# Shaping a minibinder against THEM4

An arginine on a loop of the target, acyl-coenzyme A thioesterase THEM4 from Actinomycetes, met two helices of the starting 94-residue minibinder at once. Around it, the site offered leucines, an acidic helix and a strand edge. Every structure and binding outcome here was predicted computationally, not measured.

Target: MRGTCRLGVERERLEGEDTALFDVRCPRDQEGGPDVAHGGWTAAVLDECLGHVPLLHRVLSVTAELSVSFVKPVPVERPLEVRAWVERRAGSRWYIRGELVLLPNRALLAKASGIWVQRDPAHFDRHQRWLAEQDAEPGRGD

Starting binder: SSTRATIRSLWETIYKADEGSKAIDEKIANGTVTKADRILLRSLARGMISARKAIKRLDRETGGRYLVLKVLMEALKDVARENPSMRKMLKELQ

Predicted complex (target, then binder):
């Protein structure tokens, strides 16, 4: 038994000061074709891993943009690694890149780049309040 | 129920405790602290105790494999170290 998130991230560590490494394995139930991960899983796991980078610097953020390039088929149930790093910061914007590789040979399977925007904790509270207000309006909650 | 959602909630708890106890420490220094401030401080400290337990449980359950949990624990320790009112309140509650 081990704690596995639904996206299959198994371990998180640093390489030097600037690069985050994630041990990843695609769960069988995320299959899109025979033994191949659904492209949606590949995008979701890259969003998860790259989005953890600001958290490692004690910064909450939300994904503003994500671009994924699918280079080779991503196998289910095989050892994979995501390498993620900050390309640059501009104010509250974090430009983050990442690569998904097959282990042990480190063949490139996919690439990602995107923008994460720094948010304070009140941002998430305001969103939750807004959702509650939408559900509570007359004629909606019935 | 994702790991990211859980970590966000823990960080929010730690952040609120840091911000609130810093403000309360300033009020104590200026002689303007109120009964409401002390009630808030107790609530923030209880949140810190709960967050510490949750971080330890999650770290144990994941076999120590998530670096971000270590970052959260260090942030939690920093709040107590840097904020005298929080450190005192945490001692009182334990």
């Amino acid at each position: 038994m081990r704690g596995t998130c639904r996206l299959g991230v198994e371990r998180e560590r640093l390489e030097g000061e600037d690069t985050a490494l994630f041990d990843v394995r695609c769960p069988r139930d995320q299959e899109g074709g025979p033994d191949v991960a659904h492209g949606g899983w590949t995008a979701a796991v890259l969003d998860e891993c790259l989005g953890h980078v600001p958290l490692l610097h004690r910064v909450l953020s939300v994904t503003a943009e994500l671009s994924v390039s699918f280079v080779k088929p991503v196998p289910v149930e095989r050892p994979l690694e995501v390498r993620a790093w900050v390309e640059r910061r501009a104010g509250s914007r974090w430009y983050i890149r990442g690569e998904l590789v097959l282990l042990p040979n480190r063949a490139l399977l996919a690439k990602a780049s995107g923008i994460w925007v720094q948010r304070d904790p009140a941002h998430f509270d305001r969103h939750q309040r807004w959702l509650a207000e939408q559900d509570a309006e007359p004629g909606r909650g019935d | 129920s994702s790991t990211r959602a859980t970590i966000r909630s823990l960080w929010e708890t730690i952040y609120k405790a840091d911000e609130g106890s810093k403000a309360i420490d300033e009020k104590i220094a200026n002689g303007t602290v109120t009964k409401a401030d002390r009630i808030l401080l107790r609530s923030l400290a209880r949140g810190m105790i709960s967050a510490r337990k949750a971080i330890k449980r999650l770290d144990r359950e994941t076999g120590g494999r998530y670096l971000v949990l270590k970052v959260l624990m260090e942030a939690l320790k920093d709040v107590a170290r840097e904020n005298p009112s929080m450190r005192k309140m945490l001692k009182e509650l334990q």

Each round changed the best design so far, called the incumbent.

## Round 1

V68L and V71M enlarged two valines on binder helix 3. Both touched target Leu56, and Val68 also met Glu12 and Leu55. Predictions suggested the pair may render the binder less potent than the incumbent. No reliable bound arrangement emerged, perhaps because the larger side chains lacked room.

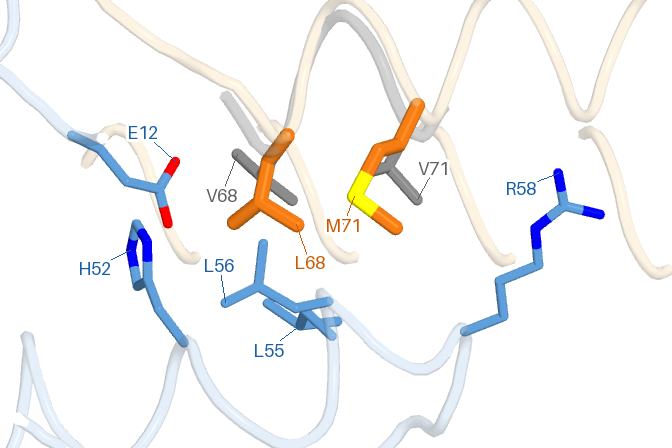
V68L and V71M near target Glu12, Leu55 and Leu56, with old side chains gray, new ones orange and target residues blue. Each close-up shows one of several predicted models, with close polar atoms joined by dashes; the text follows the consensus of the predictions, so the two can differ.

## Round 2

W11L replaced a helix 1 tryptophan lying against target Arg58 and Leu60, while L67V shortened a helix 3 leucine touching target Glu12, Arg13, Leu14 and Leu56. The predicted effect on binding was favorable, and both changes were kept. Leu11 added target Val59; Val67 released Leu56 but retained its backbone hydrogen bonds. Either smaller residue may have fitted better.

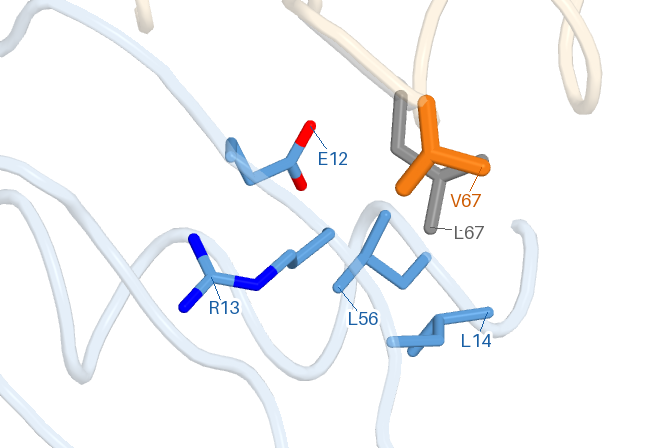
L67V beside target Glu12, Arg13, Leu14 and Leu56.

## Round 3

I7A trimmed a helix 1 isoleucine resting on target Leu55. Built from the incumbent, this variant was the stronger predicted binder and replaced it. Ala7 only grazed Leu55, so less bulk may have let the helix settle more comfortably.

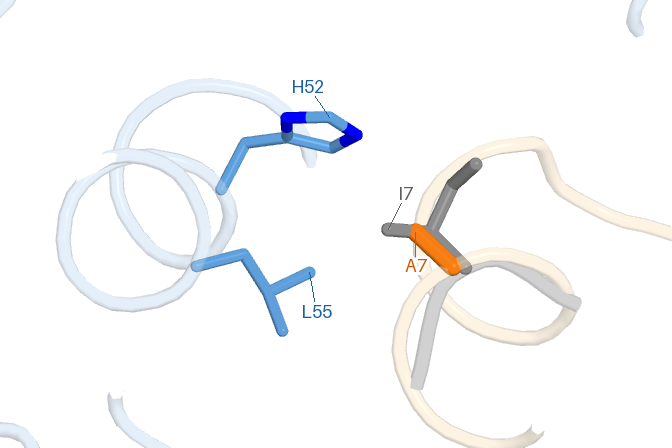
I7A near target His52 and Leu55.

## Round 4

V68H and V71D put polar side chains in place of the valines covering target Leu56. In modelled binding, the advantage went to the incumbent by a wide margin. The variant could not be placed with confidence. Burying polar or charged groups against leucine sacrifices hydration, a plausible cause.

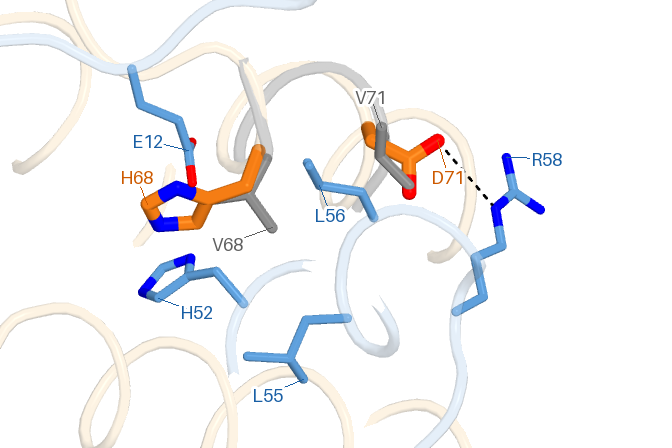
V68H and V71D near target His52, Leu55 and Leu56.

## Round 5

K16M removed a helix 1 lysine that touched target Pro121 and formed a salt bridge with Asp125. What it produced was essentially unaltered predicted binding, so the incumbent stayed. Met16 merely brushed Pro121, suggesting that the bridge contributed little.

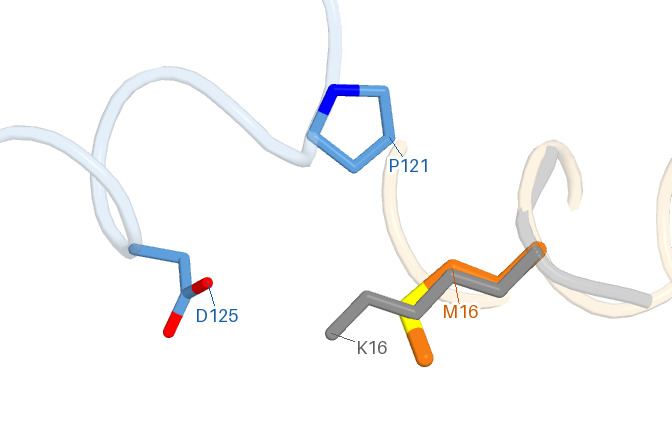
K16M beside target Pro121 and Asp125.

## Round 6

L11M changed the leucine on target Arg58, Val59 and Leu60, and V67N the valine along target Glu12, Arg13 and Leu14. Against the incumbent, computed binding was judged worse. Met11 lost Val59, while Asn67 kept its backbone bonds but nestled only against Arg13. Either loss of nonpolar contact could have mattered.

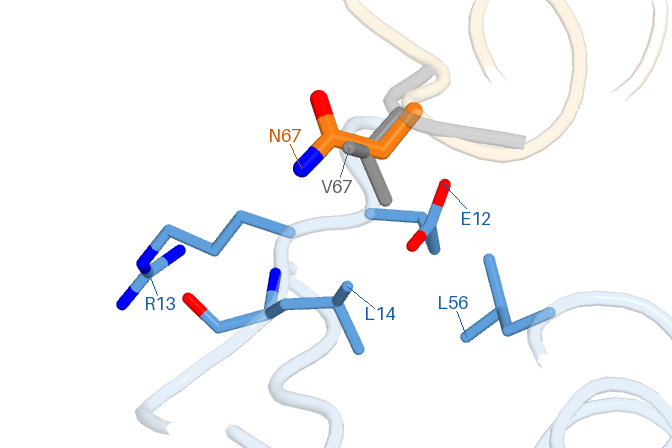
V67N beside target Glu12, Arg13 and Leu14.

## Round 7

S2V replaced a serine near the binder's amino terminus that skimmed target Glu48, and K16N the lysine contacting target Pro121 and Asp125. Modelling indicated that the pair may make the binder more potent, and it became the incumbent. Val2 grazed target His52, Asn16 grazed Pro121, and binder Val68 left His52. These contacts did not explain the gain.

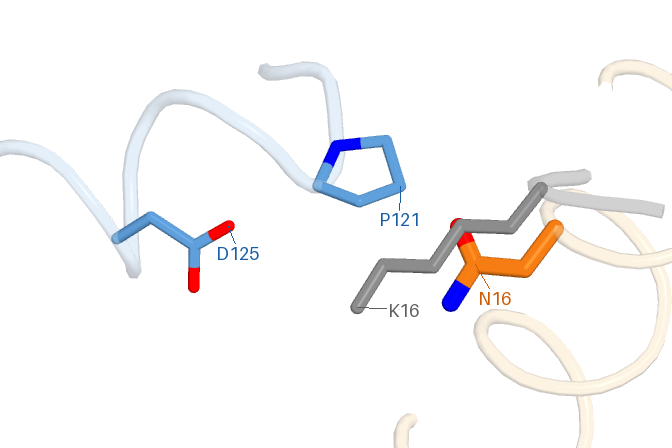
K16N near target Pro121 and Asp125.

## Round 8

R65K altered a binder loop arginine that touched target Arg11 and hydrogen-bonded to the backbones of Glu10 and Glu12. The predicted effect was neutral, and the change was dropped. Lys65 lost the Glu10 bond but kept the backbone pairing with Glu12, so the former seemed dispensable.

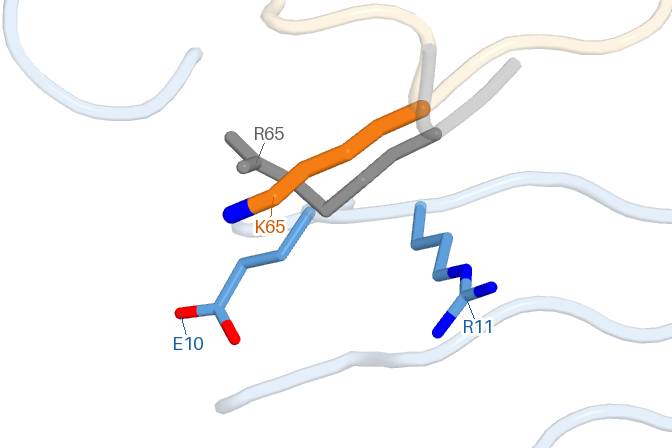
R65K beside target Glu10 and Arg11.

## Round 9

A7L enlarged the alanine that just reached target Leu55. The variant was predicted to be a weaker binder than the incumbent. Leu7 pressed against Leu55, while binder Arg4 lost that contact and its backbone's hydrogen bonds to target Glu48 and His52. As with isoleucine, bulk here may have disturbed the helix's seating.

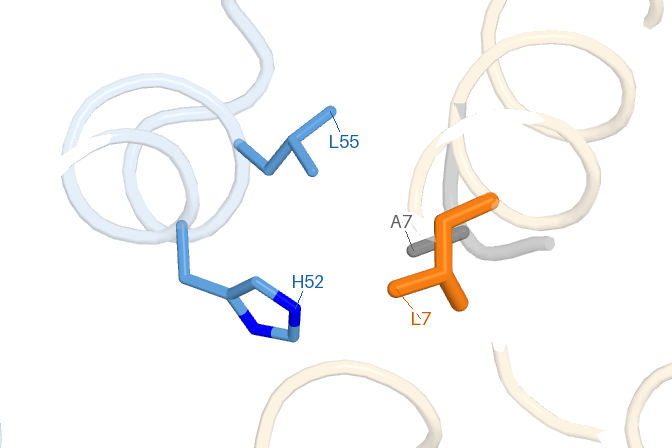
A7L near target His52 and Leu55.

## Round 10

R65Q replaced the arginine along target Glu10 to Glu12, and V71F the valine on target Leu56. Predicted binding favored the incumbent. Gln65 hydrogen-bonded to target Arg11, and Phe71 reached target Leu14, which binder Val67 lost. The ring may have crowded its neighbor, though neither change was tested alone.

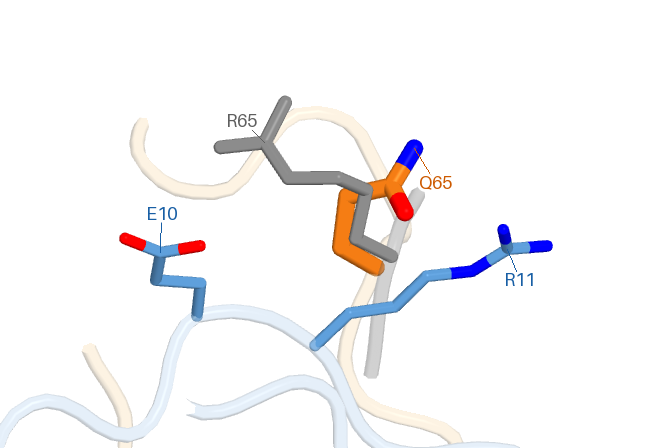
R65Q beside target Glu10 and Arg11.

## Round 11

E12Y exchanged the binder's own Glu12, on helix 1 against target Leu60, for tyrosine. It left modelled binding about the same and was not retained. Tyr12 met target Pro121 and hydrogen-bonded to Asp125, perhaps simply trading one set of contacts for another.

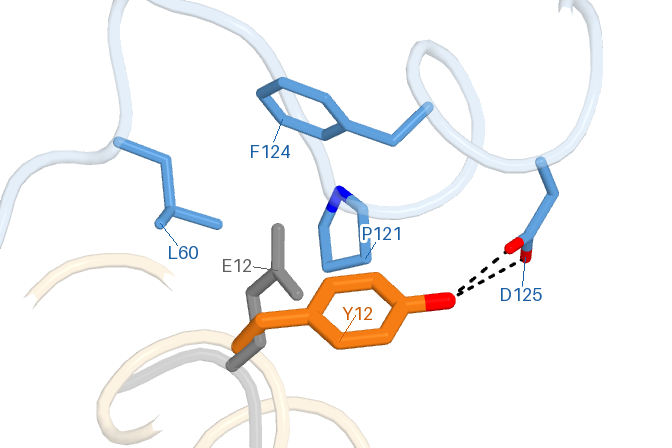
E12Y among target Leu60, Pro121, Phe124 and Asp125.

## Round 12

V2A shortened the valine brushing target His52, and E12D the glutamate on target Leu60. Predicted binding was judged far worse than the incumbent's. Ala2 made no lasting contact, and Asp12 scarcely reached Leu60 or Pro121. Binder Arg4 also lost all contact with target Asp47, including their salt bridge, a possible cause that either change could have triggered.

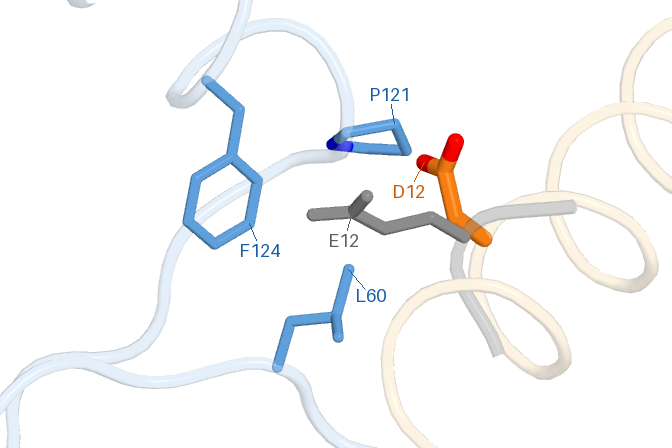
E12D near target Leu60, Pro121 and Phe124.

## Round 13

E12Q neutralized the glutamate on target Leu60, and Y15L replaced a helix 1 tyrosine hydrogen-bonded to the backbone of target Arg58. Predictions suggested that together they may make the binder more potent, and both were carried forward. Both new residues lay against target Leu60 and Pro121. Gln12 also touched Phe124 and hydrogen-bonded to Asp125 and the Pro121 backbone. An amide probably suited the acidic neighbor, and leucine the nonpolar surface, but their contributions were not separated.

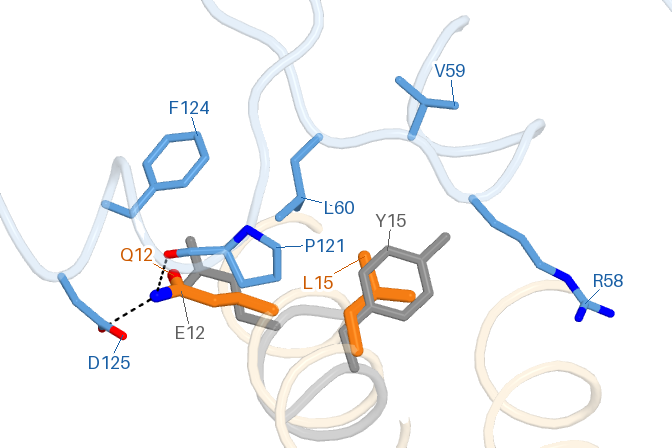
E12Q and Y15L among target Arg58, Leu60, Pro121, Phe124 and Asp125.

## Round 14

N16K restored lysine where asparagine skimmed target Pro121 and Asp125, while E19Q changed a helix 1 glutamate lacking stable target contact. Predicted binding tied with the incumbent, which stayed. Both new residues touched Pro121 and the Asp125 salt bridge returned, again apparently worth little.

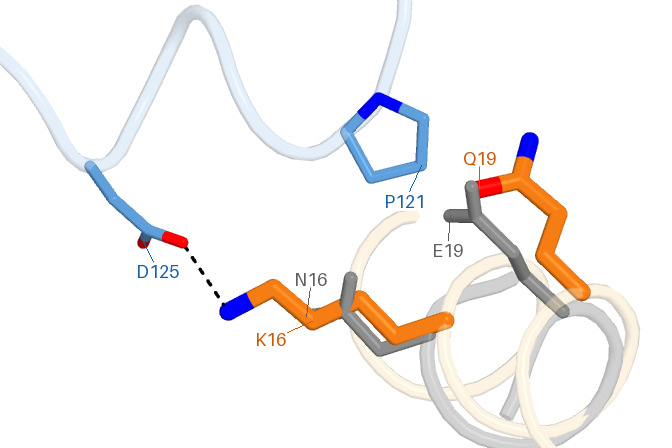
N16K and E19Q near target Pro121 and Asp125.

## Round 15

A7V enlarged the alanine near target Leu55, and R8A removed a helix 1 arginine resting on target Phe124. The pair produced little difference in computed binding and was set aside. Val7 engaged Leu55, Ala8 made only glancing contacts, and binder Gln12 switched its hydrogen bond from target Asp125 to Arg119. Both changes may have been tolerated, or their effects may have cancelled.

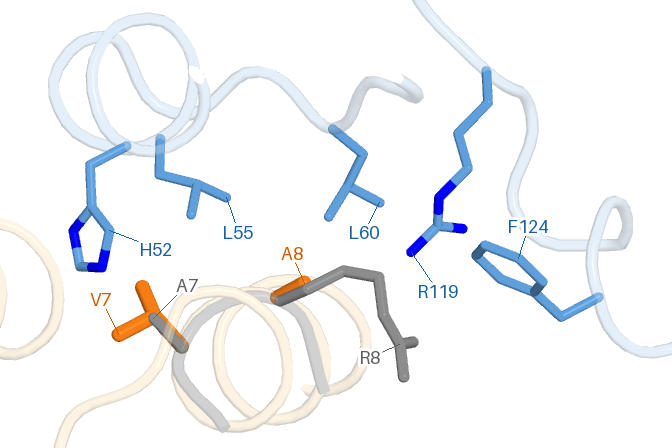
A7V and R8A among target Leu55, Leu60, Arg119 and Phe124.

## Round 16

R4N replaced the helix 1 arginine that formed a salt bridge with target Asp47 and contacted Glu48, Gly51, His52 and Thr63. L11W restored tryptophan where leucine covered target Arg58 to Leu60. Modelled binding was judged worse than the incumbent's. Asn4 hydrogen-bonded to Glu48 and His52 but lost Asp47. Trp11 gained target Leu55 but lost Val59, and binder Gln12 let go of target Pro121 and Asp125. Any of these losses could have contributed.

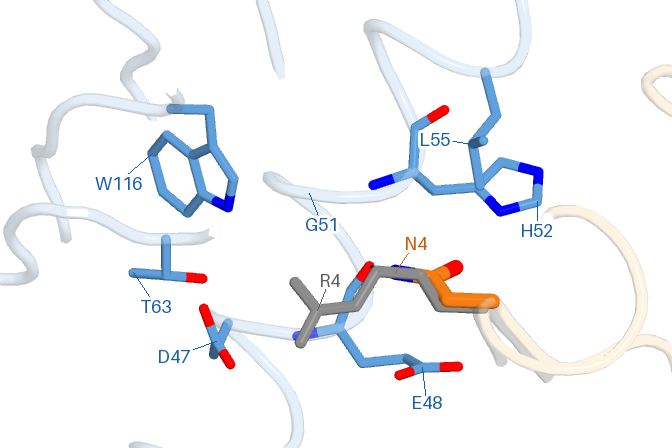
R4N among target Asp47, Glu48, His52 and Thr63.

## The final design

The round 13 design was best overall, with predicted binding far better than the start's. It carried S2V, I7A, W11L, E12Q, Y15L, K16N and L67V, and its interface was modelled with confidence.

Final binder: SVTRATARSLLQTILNADEGSKAIDEKIANGTVTKADRILLRSLARGMISARKAIKRLDRETGGRYVVLKVLMEALKDVARENPSMRKMLKELQ

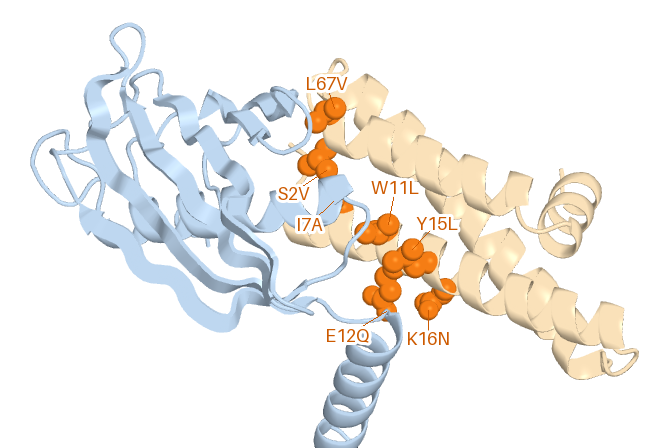
The final complex, with the target pale blue, the binder pale orange and side chains that differ from the start as orange spheres.

## What this target wants

On binder helix 1, the predictions favored a long, positive Arg4 reaching target Asp47, a small residue at position 7, and leucine at 11 against target Arg58 to Leu60. They also favored neutral Gln12 together with nonpolar Leu15, spanning target Leu60 and Pro121.

Farther along, the preferred models had binder residues 65 to 68 hydrogen-bonded along target Val9 to Glu12. Compact valines at binder positions 67, 68 and 71 covered target Leu14 and Leu56. Binder Asp78 paired with target Arg58, although its importance was never tested.

The predictions disfavored leucine or isoleucine at binder position 7. They also disfavored variants with larger or polar residues at 68 and 71, aspartate at 12, or asparagine at 4 or 67, though these all came in paired changes. A salt bridge from position 16 offered no evident predicted benefit.